Minibinder variants against an ACT domain-containing protein

The target is an ACT domain-containing protein from Alphaproteobacteria.

Target sequence: MRAERLTPSTASVCSVETPSPVACFSIQADADPSVMPRVLELFAKRGMIPLRWHADLGGRRRDELTIDLQVDGLDRSKAEQIANAIRQMVAVVNVLTSEKSYA

Starting binder: SSELEERLSIIIRLLQRHIEFHEIEDEEEVREIIRRILKQEGIEISEERFQMMLSELLAFQQRAIEERAK

This is the structural model for those sequences.
């Protein structure tokens, strides 16, 4: 086991070969302007910034909001805890989580 | 029933988006996320239907991998 204290703060370098798994979230919601800020607040209050964040309005009437995001520093238990908090939002229809390992 | 197949269709589209956007390449992870969302939705399906759903998503996963390699 390599002793990793934190993920590297710079662009990828050869010295970091097995980074921590990335928590991946996919959120399907009704199109409500409050959803994106409330989801971001759940990460911000834990001192976390998503590595990637992408949101689309879809559906025939632009009434389906989809948010896909990735975040470092969450174990499976914590990721599911946050997913459960997201599921409690009235406009949120589904939340998927998974893990992505880099090598 | 047609209601069940409609619900499964919606779930399959969400899973495909998840697999594609997050570039999920581990087949076991695909199996796991199917199990989780079916449990979350309270949906019970036969093993045969599960394997059909899994086969469809693994085929989608493989196509997504091939497209990224171009």
């Amino acid at each position: 086991m390599r002793a990793e204290r934190l993920t590297p703060s710079t662009a990828s370098v050869c010295s970091v070969e097995t980074p921590s798994p990335v928590a991946c979230f996919s959120i399907q919601a009704d199109a409500d302007p409050s959803v994106m800020p409330r989801v971001l607040e759940l990460f911000a209050k834990r001192g976390m910034i998503p590595l990637r964040w992408h949101a689309d309005l879809g559906g025939r009437r632009r009434d389906e909001l989809t948010i896909d995001l990735q975040v470092d520093g969450l174990d499976r238990s914590k990721a599911e805890q946050i997913a459960n908090a997201i599921r409690q939002m009235v406009a949120v229809v589904n939340v998927l989580t998974s893990e992505k390992s880099y090598a | 029933s047609s209601e069940l197949e409609e619900r499964l269709s919606i779930i399959i589209r969400l899973l495909q988006r998840h697999i594609e956007f997050h570039e999920i390449e581990d087949e076991e992870e695909v199996r796991e996320i199917i199990r989780r969302i079916l449990k979350q939705e309270g949906i019970e399906i036969s093993e045969e239907r599960f394997q059909m759903m899994l086969s469809e998503l693994l085929a989608f996963q493989q196509r997504a991998i091939e497209e990224r390699a171009k």

All structures and outcomes here are computed predictions, not laboratory measurements.

Candidate 1. With H18N/F21K/H22W, all in binder helix 1, predicted binding comes out far weaker than for the starting design. Originally these positions lie against the target's strands: H18 hydrogen-bonds to target S26 and S98, F21 rests on target H54 and D68, and H22 hydrogen-bonds to target S26, Q70 and the F25 backbone. The mutant cannot be placed reliably on the target, so its contacts are unknown, and the loss cannot be assigned to one mutation. The starting design remains the current lead.

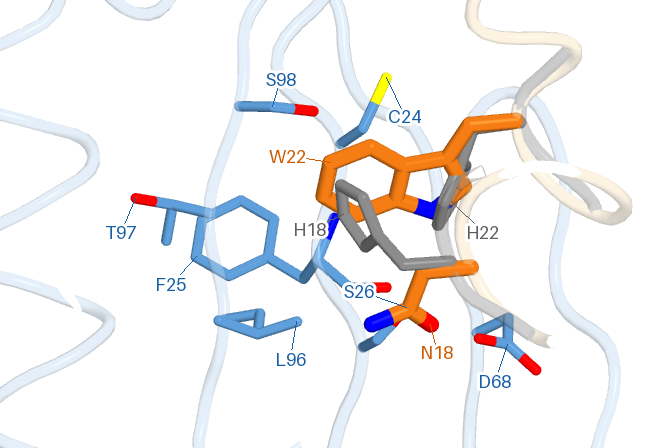
H22W and H18N laid onto the starting pose near target F25, S26, D68 and S98, with old side chains gray, new ones orange and target residues blue. The close-ups each come from a single predicted structure, whose polar contacts are dashed; a bond that most other predictions lack is treated as absent in the text.

Candidate 2. Once H22E is made, the predicted interaction with the target is severely undermined. Besides forming hydrogen bonds, the histidine fits against target C24, D68 and L69. Glutamate removes the ring and would bring a negative charge near target D68. Either could account for the loss, though the mutant gives no dependable pose in which to check.

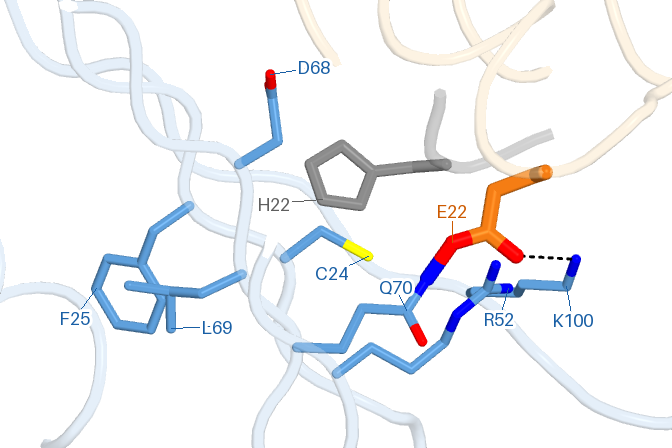
H22E among target C24, F25, D68, L69 and Q70.

Candidate 3. It would seem that H18Y leaves predicted affinity for the target lower. Tyrosine still touches target S26 and L96 and hydrogen-bonds to S98, but gives up the bond to S26 and the packing against C24 and S98. Nearby, binder H22 loses contact with target D68 and L69. The larger ring probably cannot bridge the two serines and disturbs its neighbour, and a new salt bridge from binder R13 to target E64 does not make up the difference.

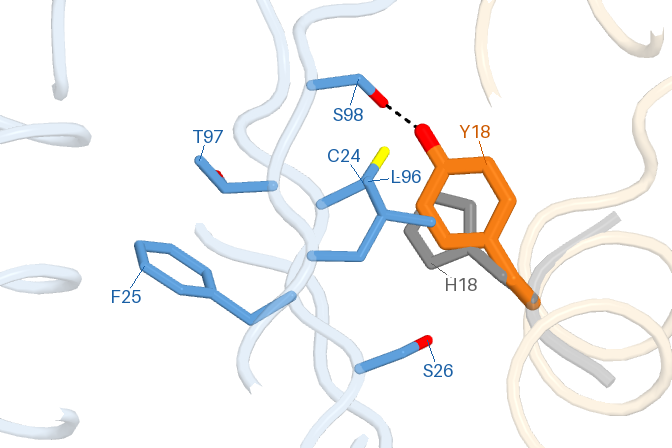
H18Y beside target C24, S26, L96 and S98.

Candidate 4. With E29Y, in helix 2, modelled binding comes out about equal to that of the current lead. Both side chains lie against target S98 and hydrogen-bond to the backbone of target E99. Tyrosine adds another bond to E99, and binder R36 gains a salt bridge to it, while the salt bridge from binder E23 to target K100 and the contact of binder I33 with target S98 disappear. These changes may cancel out, and the mutation is not kept.

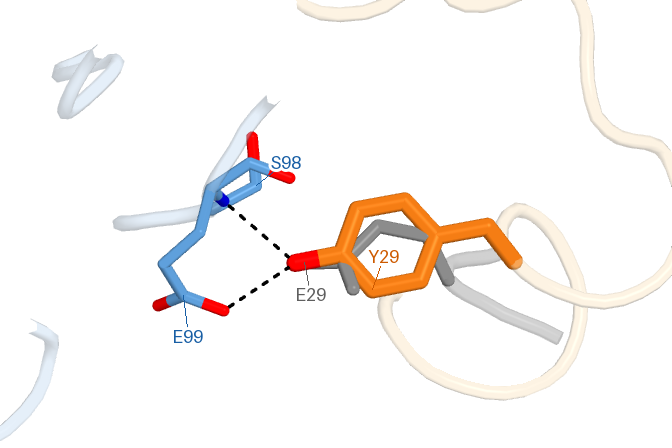
E29Y next to target S98 and E99.

Candidate 5. Once R36L is made, the computed interaction is preserved much as in the current lead. This helix 2 arginine hydrogen-bonds to the backbone of target T97, but also sits near the positive charge of target R76. Leucine makes no lasting contact with the target, so relief from repulsion may offset the lost bond. The current lead is unchanged.

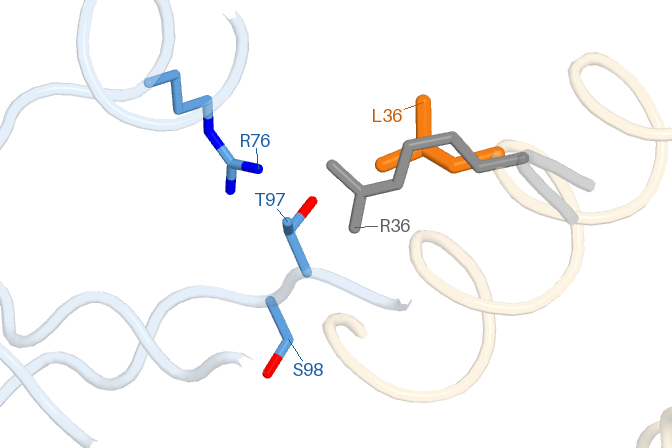
R36L with target R76, T97 and S98.

Candidate 6. It would seem that E41V leaves predicted affinity about where it was. In this helix 2 position, glutamate and valine alike only graze target N94, which probably explains why removing the charge matters so little. The binder keeps E41.

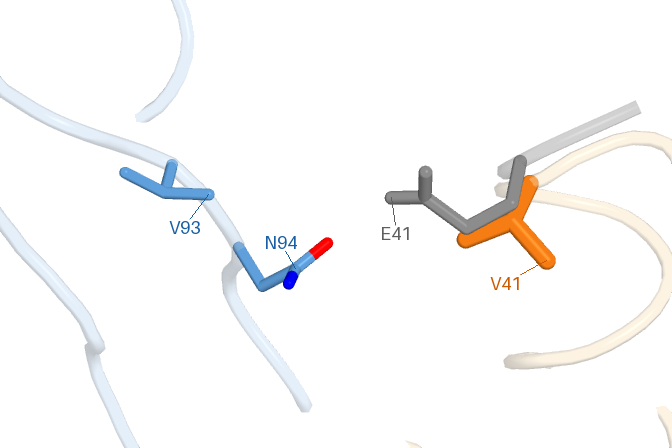
E41V near target V93 and N94.

Candidate 7. With I37S, also in helix 2, binding is predicted to be stronger than for the current lead. Neither residue does more than brush target L96, so direct contacts do not explain the gain. Elsewhere, binder H18 picks up packing against target F25 and T97, and binder E29 forms a salt bridge with target R76. A smaller side chain may let the helices settle differently on the strands. This candidate becomes the current lead.

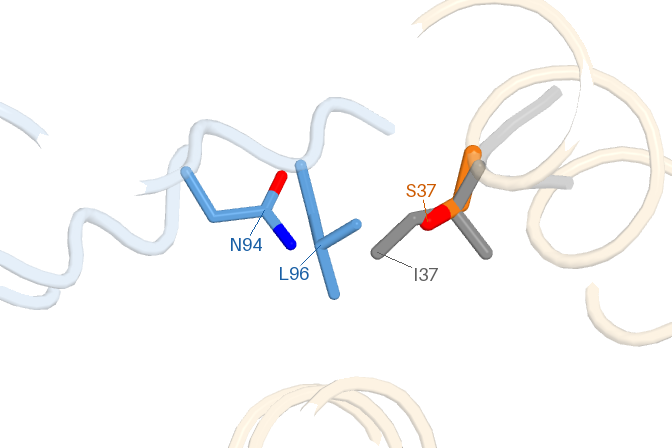
I37S beside target N94 and L96.

Candidate 8. Once I10R/L14F/I33F is made, the modelled interaction is greatly strengthened. In helix 1, I10 scarcely reaches target Q28, whereas the longer arginine lies against Q28 and the acidic E64. Binder F14 retains the leucine's contacts with target Q28, N94 and L96 and extends to S26, I27 and T66, plausibly because a broad ring suits the face of a sheet. In helix 2, F33 stays on target L96 but lets go of S98. Binder S37 and Q40 also gain hydrogen bonds to target N94 and R87, respectively, while binder H18 loses some packing. No one mutation can be given the credit, and all three join I37S in the current lead.

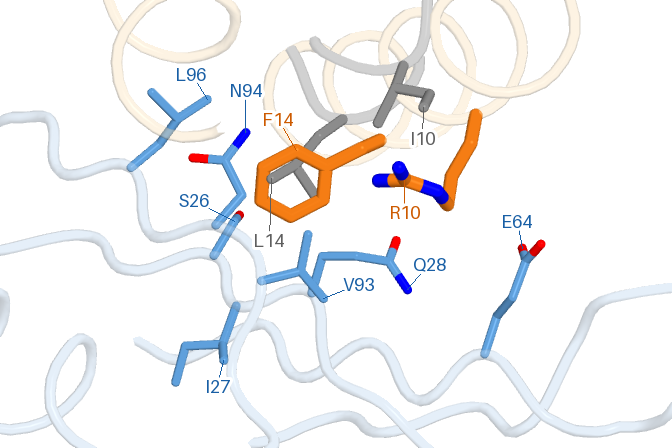
L14F and I10R with target S26, I27, Q28, E64, N94 and L96.

Candidate 9. It would seem that H18Y, on this new background, leaves expected affinity far lower. As in candidate 3, tyrosine holds the hydrogen bond to target S98 and loses the one to S26. Binder L15 also comes away from target L96, and binder Q40 from target R87. Histidine has two ring nitrogens on a compact frame, an arrangement that tyrosine's single, more distant hydroxyl apparently cannot replace.

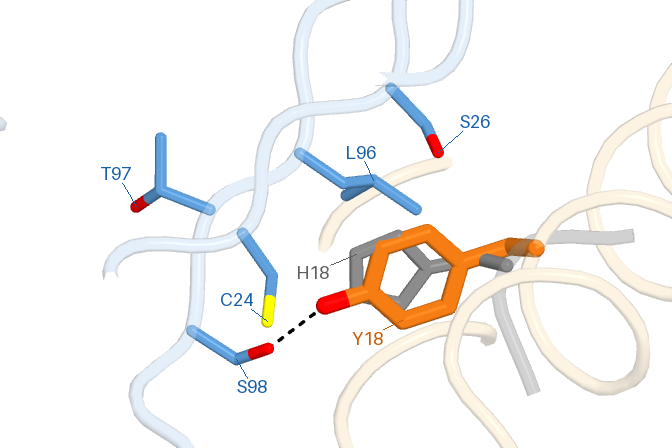
H18Y near target S26, L96, T97 and S98.

Candidate 10. With E6R/H18N/E41K, computed binding comes out far weaker than for the current lead. Position 6 of helix 1 has no persistent target contact before or after. Binder N18 keeps the hydrogen bond to target S26, but loses the bond to S98 and the packing on L96. Binder K41 stays against target V93 and adds a hydrogen bond to Q28, while binder R10 and L15 lose contact with target Q28 and L96, respectively. The shorter side chain at position 18 is a likely cause, though it is not tested alone.

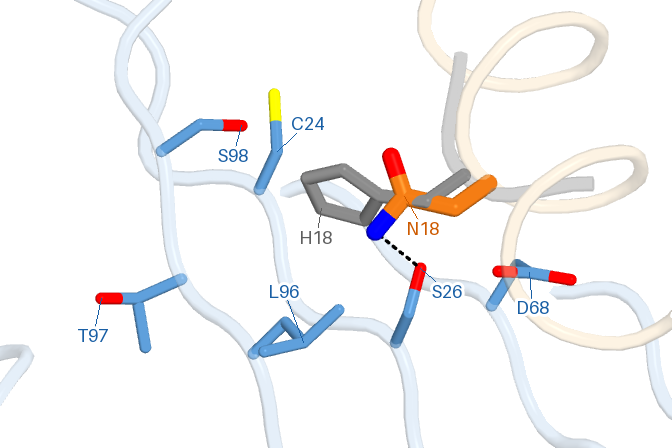
H18N with target C24, S26, L96 and S98.

Candidate 11. Once K70Q is made, the predicted interaction stays essentially as in the current lead. This is the binder's last residue, in a loop, and neither lysine nor glutamine holds a contact with the target there. The mutation is not carried forward.

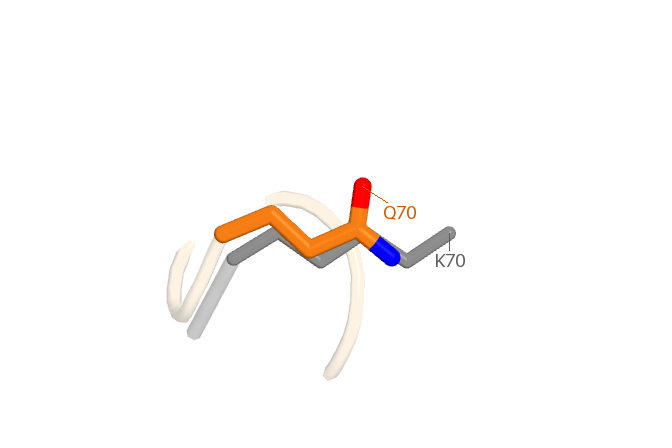
K70Q, with no target residue close enough to be drawn.

Candidate 12. It would seem that E23D leaves modelled affinity roughly unchanged. In the loop after helix 1, E23 hydrogen-bonds through its backbone to target K100, which the shorter aspartate hardly meets. That contact appears to contribute little, and the current lead keeps E23.

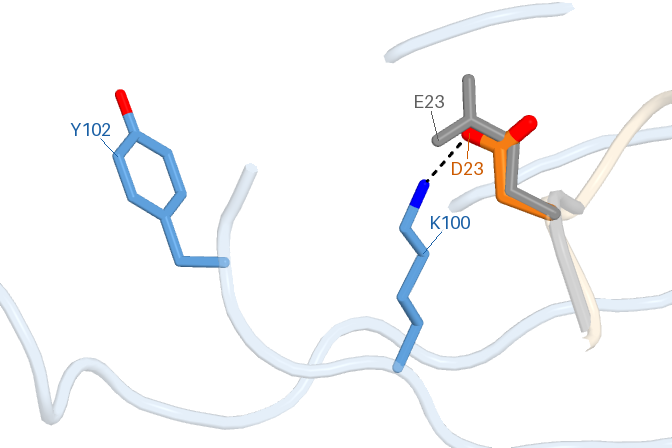
E23D beside target K100 and Y102.

Candidate 13. With R10E/F33L/E41P, predicted binding comes out weaker than for the current lead. Binder E10 loses the arginine's contacts with target Q28 and E64, perhaps because E64 repels it. Binder L33 keeps target L96 and adds S98, whereas P41 loses target V93 and, lacking a backbone NH, may strain helix 2. The hydrogen bond from binder S37 to target N94 also goes. The three mutations' shares of the loss cannot be separated.

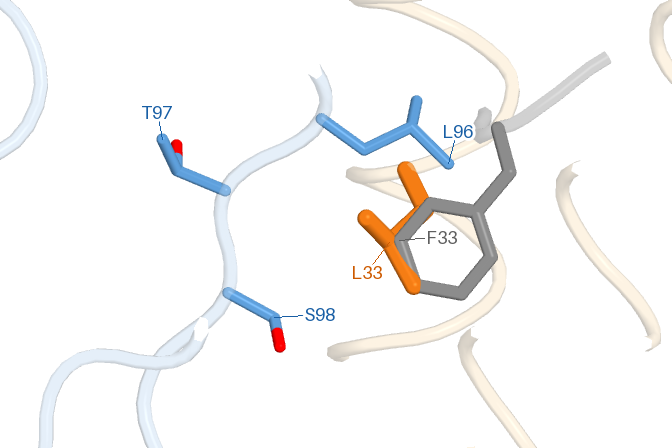
F33L near target L96, T97 and S98.

Candidate 14. Once H22D is made, the computed interaction is badly undermined. Aspartate still touches target C24 and finds a hydrogen bond to S98, but the histidine's bonds to target S26, Q70 and the F25 backbone are all gone. Binder H18 also loses its own bond to target S98. Together with H22E, this suggests that a carboxylate, which only accepts hydrogen bonds, is a poor substitute for a ring that can also donate them.

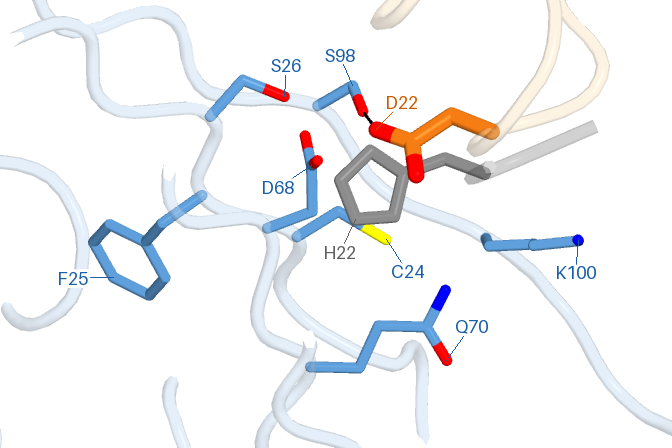
H22D among target C24, F25, S26, Q70 and S98.

Candidate 15. It would seem that R17V leaves predicted affinity much lower. From helix 1, R17 forms salt bridges with target D56 and D68 and lies against T66. Valine is short and uncharged, and only skims D68. Binder R10 also loses target Q28, and binder F14 loses target T66. This acidic patch appears to need a long, positively charged partner.

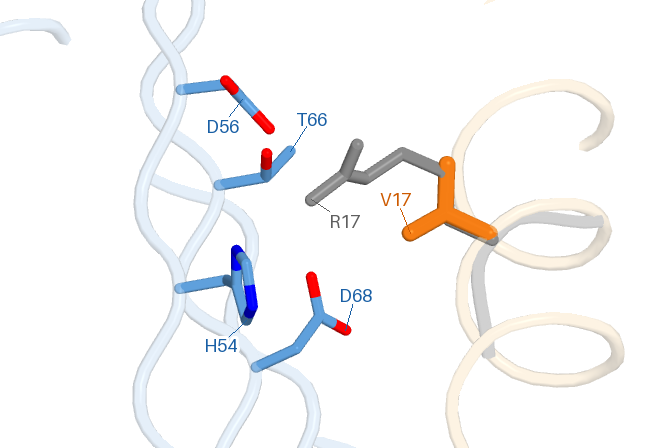
R17V facing target H54, D56, T66 and D68.

Candidate 16. With L15W/H22N/Q40M, modelled binding comes out far weaker than for the current lead. In helix 1, W15 rests on target L96 as leucine does, and N22 keeps a hydrogen bond to target Q70 but not those to S26 and the F25 backbone. In helix 2, M40 touches target R87 without the glutamine's hydrogen bond, and loses N94. Binder R10 and R13 both disengage from target E64. Replacing H22 is a plausible contributor, given the other variants there, but its effect is not isolated.

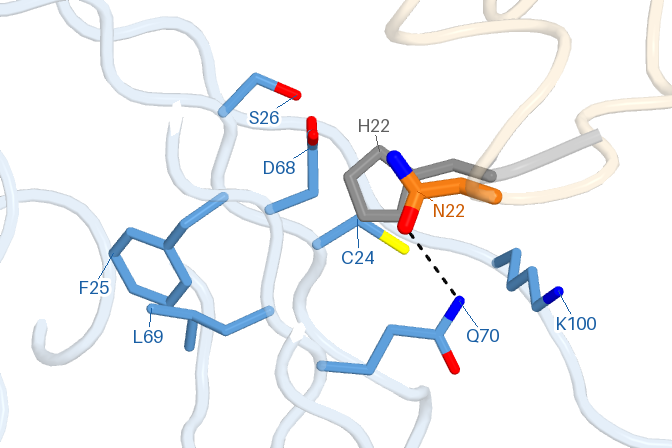
H22N with target C24, F25, S26, Q70 and K100.

Candidate 17. Once R36S is made, the predicted interaction with the target is strengthened. In the current lead, R36 only grazes target L96 and T97, and serine is just as lightly engaged with target V95 and L96. Binder R17 gains packing against target D68, but the contacts offer no clear explanation. Since R36L is neutral on the starting background, the benefit may depend on serine's small size or on the intervening mutations. This candidate becomes the current lead.

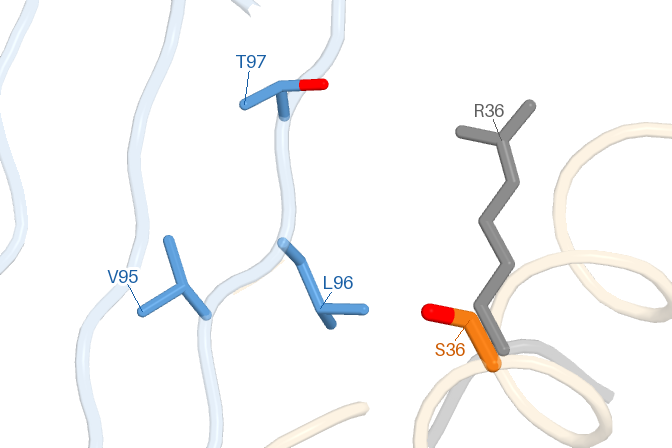
R36S beside target V95, L96 and T97.

The best design overall is candidate 17, which carries I10R/L14F/I33F/R36S/I37S. Its interface is modelled with confidence, and it is predicted to bind far more strongly than the starting design.

Final binder: SSELEERLSRIIRFLQRHIEFHEIEDEEEVREFIRSSLKQEGIEISEERFQMMLSELLAFQQRAIEERAK

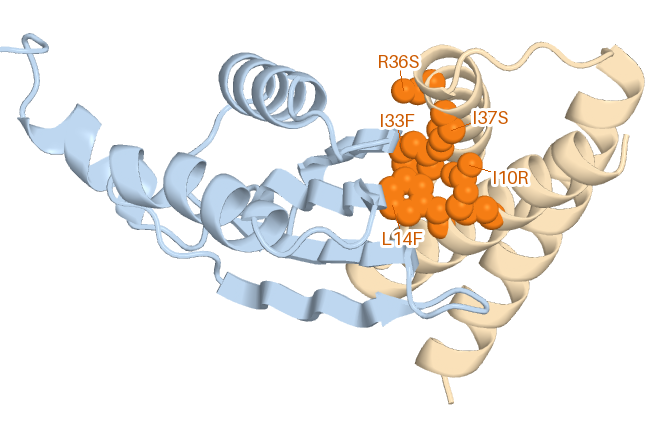
The whole final complex, with the target pale blue, the binder pale orange and the side chains that differ from the start as orange spheres.

The predictions favor a binder that lays helix 1 against the target's strands, anchored by R17, H18 and H22. Position 17 calls for a long, positive side chain to pair with target D56 and D68. Histidine is preferred at 18, where it bridges target S26 and S98, and at 22, where it bonds to target S26, Q70 and the F25 backbone. Binder R10, F14 and F33 are favored as a set, placing arginine beside target E64 and aromatic rings over the surface around target L96. Binder L15 and F21 supply further packing, and Q40 hydrogen-bonds to target R87 and N94, though none of these three is tested alone.

At the edge of the interface, the predictions favor small serines at binder positions 36 and 37, and are largely indifferent to the single mutations tried at 23, 29, 41 and 70. They argue against tyrosine at 18, an acidic residue at 22 and a short hydrophobic residue at 17. Asparagine also looks an unpromising replacement for either histidine, although it appears only alongside other mutations.